Side-chain replacements in a minibinder against a nucleotidyltransferase domain

The target is a polymerase beta nucleotidyltransferase domain-containing protein from Euryarchaeota.

Target sequence: MDYRGVAAEFKEEILRDLGSEIEAIILYGSVARGEENRESDIDIFVLVKNKRGEIYDRISRIRTRTDLKHSTLISLFVVDEKEFKEYMKLGSPFLTKVLREGVLLYGNEEFRKICKSIA

Starting minibinder: KKKKKKKKKSESSSSKKEEKAAFLKKMFYNNIVQNFLGYNEGLKAVEEESDDDDDEEEEKKIRKLLKRAEKRFKKLLKMVEEEYEELLKQ

All structures and binding effects described here are predicted by computation, and none has been measured.

1. Q: The template, meaning the best design so far, is initially the starting minibinder. Arg72 in its helix 3 forms salt bridges with target Asp41 and Asp43 and lies against Asp41 and Leu73. What does Arg72Thr do? A: Predicted binding stays about the same, so the template is kept. Threonine hydrogen-bonds to Asp41 and retains the packing, which suggests the salt bridges are dispensable.

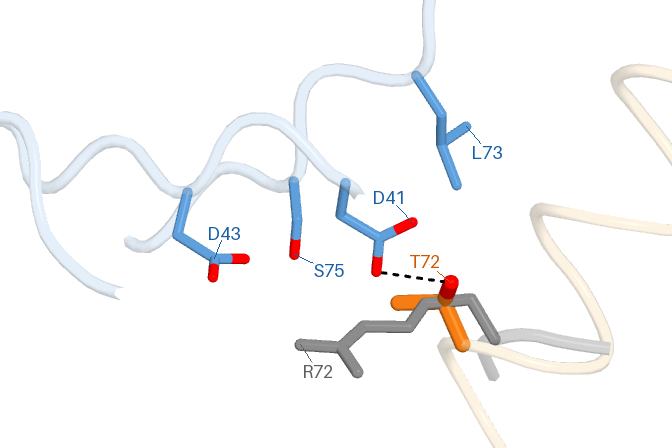
Arg72Thr beside target Asp41, Asp43 and Leu73, with the old side chain gray, the new one orange and target residues blue. Here and below, any dashes link polar atoms that lie close in one sampled model; only those that persist from model to model count as bonds in the text.

2. Q: Binder Val46, in helix 2, rests on target Leu68. How does Val46Tyr fare? A: The variant is predicted to bind about as tightly as the template, which stays. Tyrosine rests on the same leucine, and its extra bulk finds no new partner.

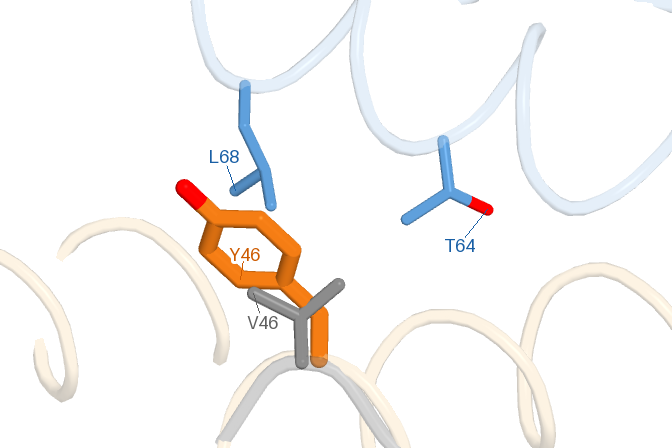
Val46Tyr with target Thr64 and Leu68.

3. Q: The backbone of binder Gly38 (helix 2) hydrogen-bonds to target Ser60, and binder Leu87 (helix 3) touches target Pro93. What follows from Gly38Ser/Leu87Ile? A: This variant is predicted to bind more tightly and becomes the template. Ser38 hydrogen-bonds to target Tyr56 and Arg63 and packs against Tyr56, while Ile87 stays on Pro93. A hydroxyl reaching these polar groups is a plausible cause, although this pairing alone cannot separate the two replacements.

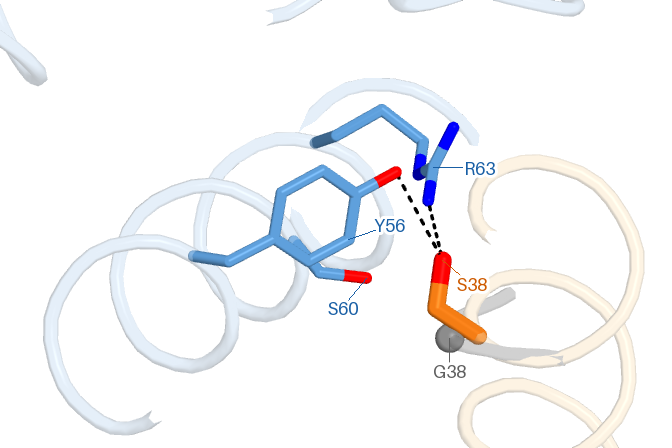
Gly38Ser among target Tyr56, Ser60 and Arg63.

4. Q: Binder Lys61, in helix 3, hydrogen-bonds to the backbone of target Leu68. What happens with Lys61Phe? A: The variant is predicted to bind far more weakly and is dropped. No reliable bound arrangement emerges, so its contacts cannot be read. Phenylalanine cannot donate a side-chain hydrogen bond, and its rigid ring may fit poorly where a flexible lysine lay.

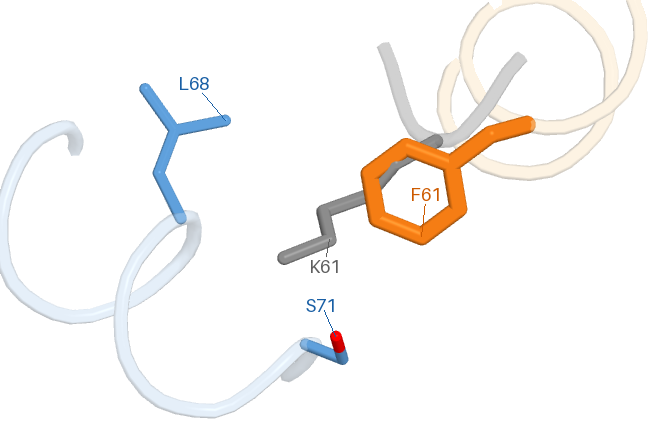
Lys61Phe with target Leu68 and Ser71.

5. Q: Binder Ala69, in helix 3, only grazes target Leu73. What is the effect of Ala69Leu? A: It is predicted to bind more weakly, and the template stands. Leucine still only grazes Leu73. Elsewhere, binder Leu43 leaves target Leu68, while binder Phe28 and Arg72 pick up target Tyr87 and Ser75, respectively. The added bulk may shift the helices, but the contacts do not clearly explain the loss.

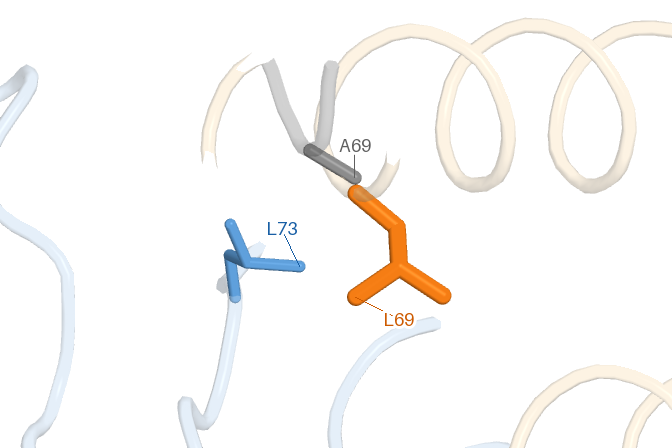
Ala69Leu next to target Leu73.

6. Q: Binder Tyr39, in helix 2, lies against target Arg63, Asp67 and Leu73, and hydrogen-bonds to Asp67 and the Thr72 backbone. How does Tyr39Thr compare? A: Predicted to bind far more tightly, it becomes the template. Thr39 trades those contacts for a hydrogen bond to Arg63. Binder Asn35 now hydrogen-bonds to target Ser75, and binder Ile62 and Ala69 settle on target Leu68 and Leu73, respectively. Despite its many contacts, the ring probably kept the helices from seating closely.

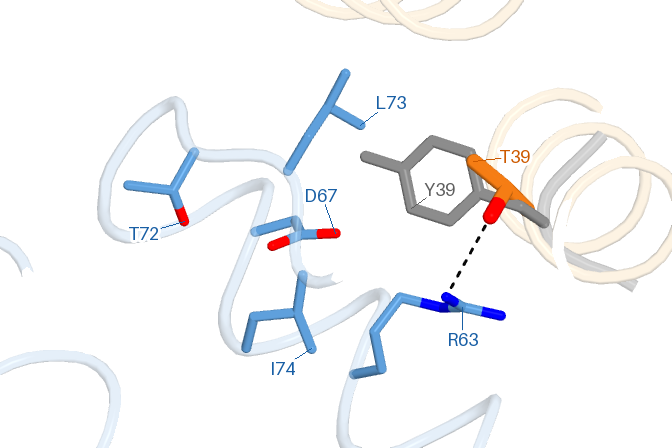
Tyr39Thr near target Arg63, Asp67, Thr72 and Leu73.

7. Q: Binder Phe28, in helix 2, sits against target Phe77 and Phe94. What does Phe28Leu change? A: Predicted binding hardly moves, and the template is retained. Leucine reaches both rings, so this hydrophobic patch apparently does not require an aromatic partner.

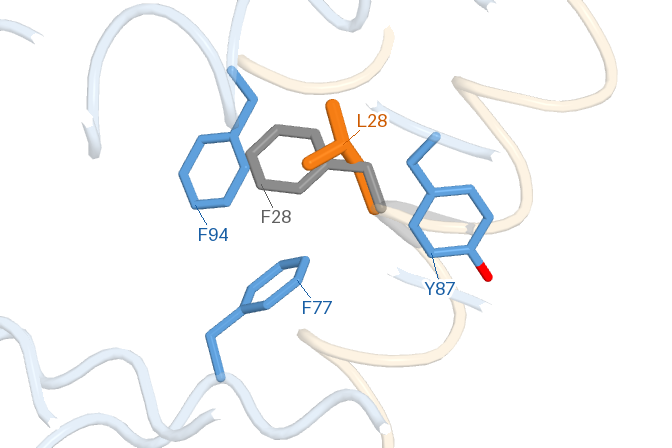
Phe28Leu with target Phe77, Tyr87 and Phe94.

8. Q: Binder Ile87 touches target Pro93. What comes of Ile87Leu, which restores the starting residue? A: The variant is predicted to bind about equally well and is not adopted. Leucine covers Pro93 too. Since the two are interchangeable here, Ser38 probably supplied the gain in variant 3.

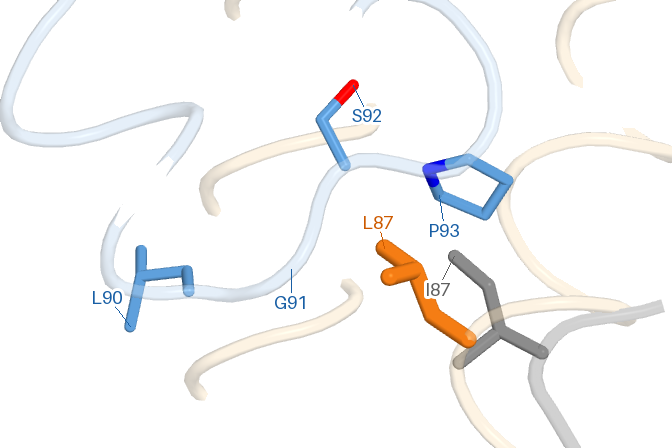
Ile87Leu beside target Ser92 and Pro93.

9. Q: Binder Thr39 hydrogen-bonds to target Arg63. How does Thr39Val perform? A: There is no clear change in predicted binding, so threonine stays. Valine, similar in shape but lacking the hydroxyl, loses that bond and packs against target Leu73. The gain in variant 6 therefore seems to come from a compact side chain more than from the hydrogen bond.

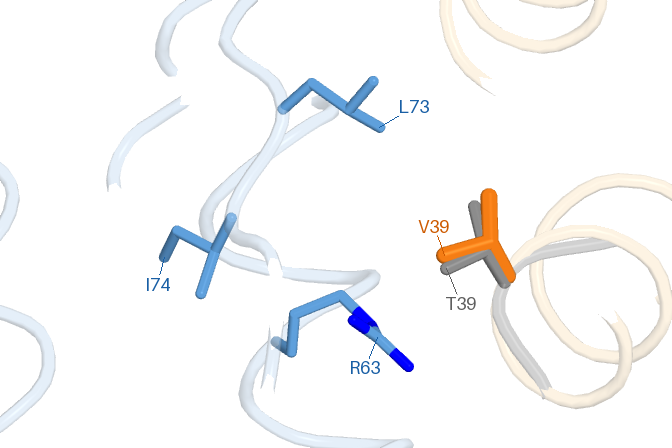
Thr39Val with target Arg63, Leu73 and Ile74.

10. Q: Binder Glu83, in helix 3, leans on target Pro93. What does Glu83Leu do? A: Binding is predicted to be much the same, and the template holds. Leucine only brushes Pro93, so the more hydrophobic side chain appears to bury little extra surface.

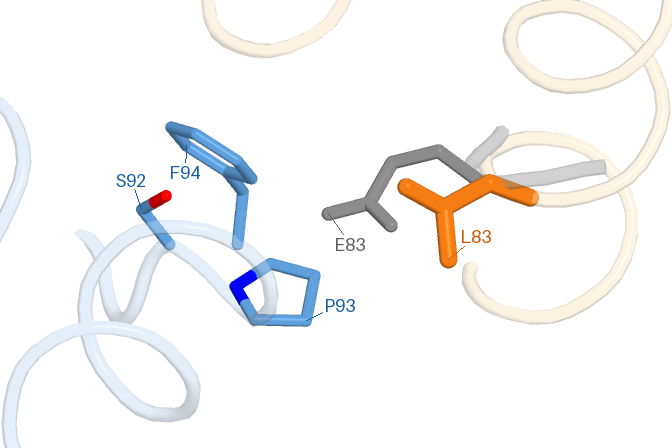
Glu83Leu near target Ser92, Pro93 and Phe94.

11. Q: In binder helix 2, Ile32 has no lasting target contact and Gly42 just reaches target Thr64. What is the result of Ile32Val/Gly42Asp? A: The pair is predicted to bind about as tightly as the template and is set aside. Val32 also lacks a steady partner, while Asp42 hydrogen-bonds to target Ser60 and packs on Thr64. Binder Ser38 loses its packing on target Tyr56, so gains and losses may cancel.

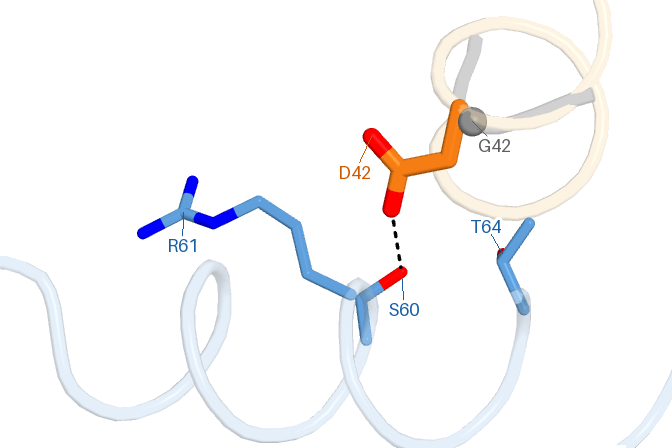
Gly42Asp with target Ser60, Arg61 and Thr64.

12. Q: Binder Leu65, in helix 3, packs against target Leu73. How does Leu65Phe fare? A: Far weaker binding is predicted, and the template is unchanged. Phenylalanine leaves Leu73 and only skims target Thr64. Some contacts appear elsewhere, but binder Asn35 loses target Ser75, and binder Ser38 loses its hydrogen bond to target Tyr56. The ring is probably too large for this spot and displaces the binder.

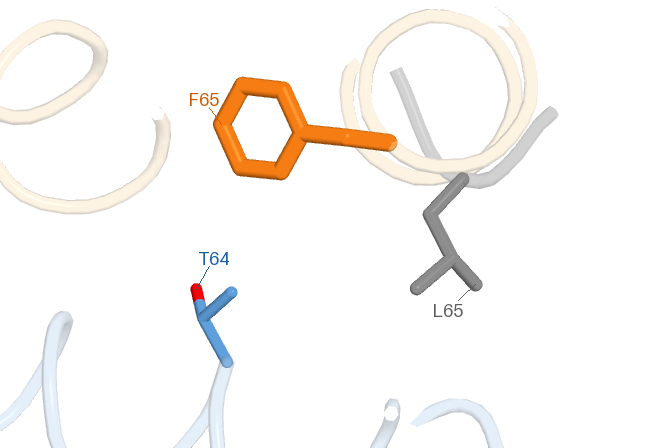
Leu65Phe near target Thr64, with the old binder laid onto the new pose.

13. Q: Neither Lys1, in the binder's opening loop, nor Lys64, in its helix 3, touches the target consistently. What follows from Lys1Asn/Lys64Arg? A: Predicted binding is essentially unaltered, and both lysines stay. The new residues make no steady contact either, as expected for positions outside the interface.

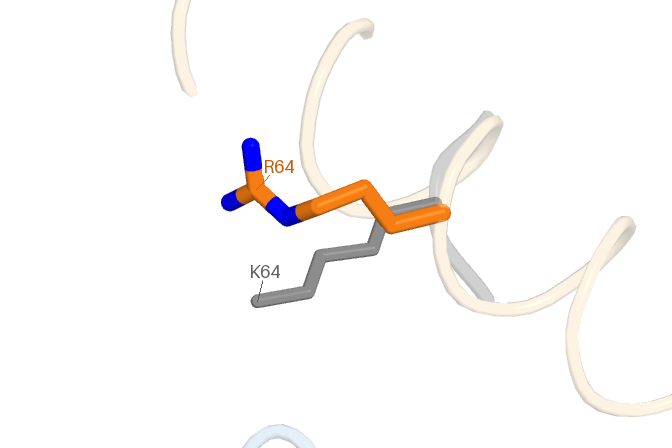
Lys64Arg, with no target residue close enough to be drawn.

14. Q: Binder Phe28 lies on target Phe77 and Phe94. What happens with Phe28Tyr? A: It is predicted to bind comparably, so the template remains. Tyrosine keeps both contacts, and its hydroxyl finds no target partner. Binder Asn31 loses its hydrogen bond to the target Val78 backbone at no evident net cost.

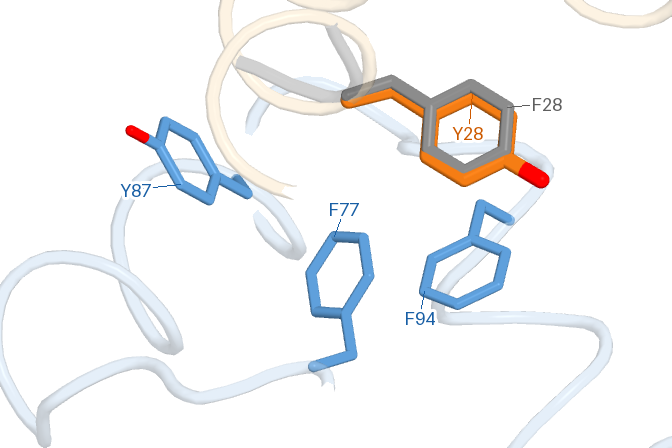
Phe28Tyr with target Phe77, Tyr87 and Phe94.

15. Q: In binder helix 2, Phe23 covers target Glu86 and Leu90, and Gln34 rests on target Tyr56. What does Phe23Val/Gln34Asp do? A: The prediction is for similar binding, and neither replacement is carried forward. Val23 keeps only Leu90, while Asp34 hydrogen-bonds to Tyr56 through its backbone. Both positions seem to accept shorter side chains, though opposing effects could be hidden.

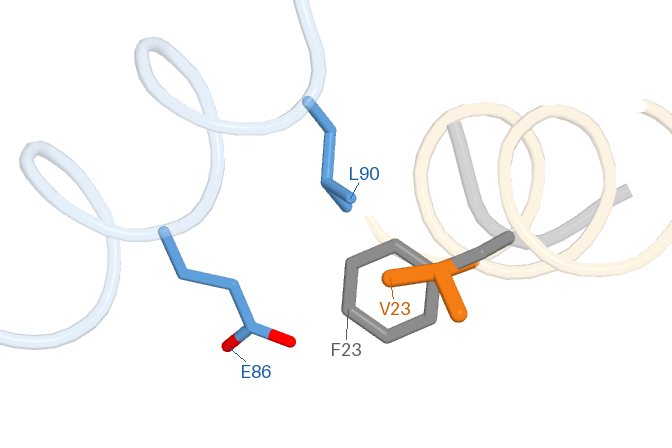
Phe23Val beside target Glu86 and Leu90.

16. Q: Also in helix 2, binder Leu24 contacts target Tyr87, Leu90 and Ser92, and binder Asn31 lies on target Phe77 and hydrogen-bonds to the Val78 backbone. How does Leu24Met/Asn31Phe compare? A: This variant is predicted to bind more weakly and is discarded. Met24 touches Ser92 and Pro93 but leaves Tyr87 and Leu90, and Phe31 packs on Leu76 and Phe77 without the hydrogen bond. Binder Phe23, Phe28 and Ile87 also lose packing. Variant 14 tolerated losing that bond, so disturbed hydrophobic packing is the likelier cause, but neither replacement can be singled out.

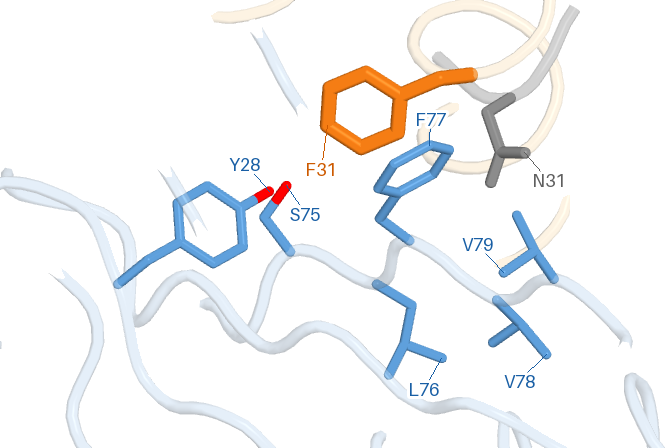
Asn31Phe near target Leu76, Phe77 and Val78.

17. Q: In binder helix 3, Lys61 lies on target Leu68 and hydrogen-bonds to its backbone, while Arg68 rests on target Leu73. What comes of Lys61Arg/Arg68Lys? A: It is predicted to bind about as tightly, leaving the template in place. Arg61 keeps the backbone bond and adds one to target Ser71. Lys68 packs on target Glu39 and Leu73 and hydrogen-bonds to the Ser40 backbone. Both remain long, positive hydrogen-bond donors, which may explain the tolerance.

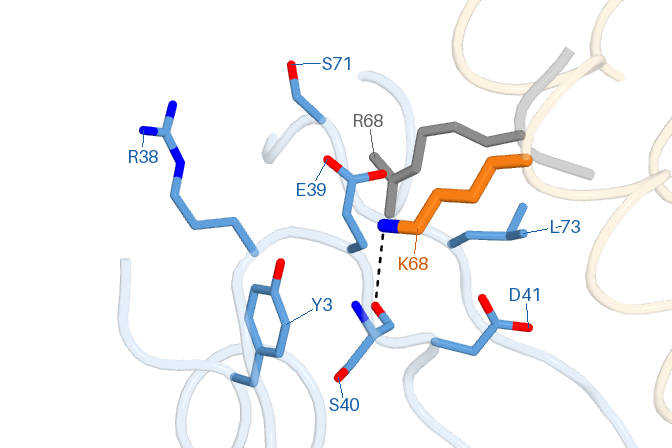
Arg68Lys with target Glu39, Ser40 and Leu73.

The best design overall is variant 6, which carries Gly38Ser/Tyr39Thr/Leu87Ile. It is predicted to bind far more tightly than the starting minibinder, and its interface is modelled with confidence.

Final minibinder: KKKKKKKKKSESSSSKKEEKAAFLKKMFYNNIVQNFLSTNEGLKAVEEESDDDDDEEEEKKIRKLLKRAEKRFKKLLKMVEEEYEEILKQ

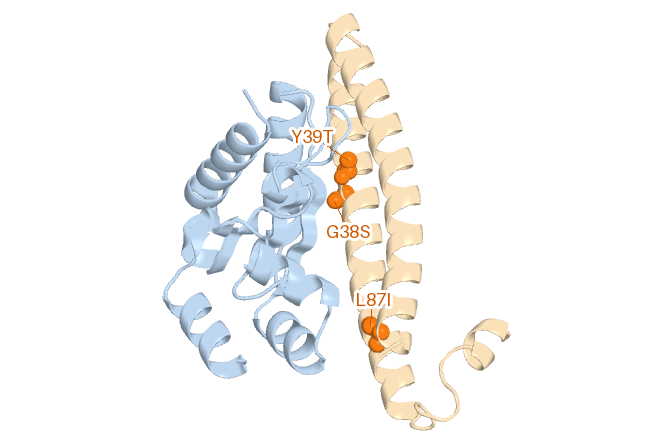
The whole final complex, with the target pale blue, the binder pale orange and the side chains that differ from the start as orange spheres.

For this target, the predictions favor a close fit in the middle of the interface. Binder position 39, facing target Arg63 and Leu73, does best with a compact side chain such as threonine or valine. Beside it, Ser38 and Asn35 supply small polar groups to target Tyr56, Arg63 and Ser75. Binder Leu65 and Ala69 suit target Leu73, and a long, flexible donor at position 61, lysine or apparently arginine, suits the target Leu68 backbone.

The target's hydrophobic patch of Phe77, Tyr87, Leu90, Pro93 and Phe94 is covered by binder residues including 24, 28 and 87. The predictions accept phenylalanine, leucine or tyrosine at 28 and either leucine or isoleucine at 87, and favor keeping Leu24 and Asn31 over the pair tried in their place. Positions 46, 72 and 83 tolerate quite different side chains.

The main thing the predictions disfavor is bulk near target Leu68 and Leu73: tyrosine at binder position 39, phenylalanine at 61 or 65, and leucine at 69. Additional hydrogen bonds or salt bridges do not by themselves ensure tighter predicted binding.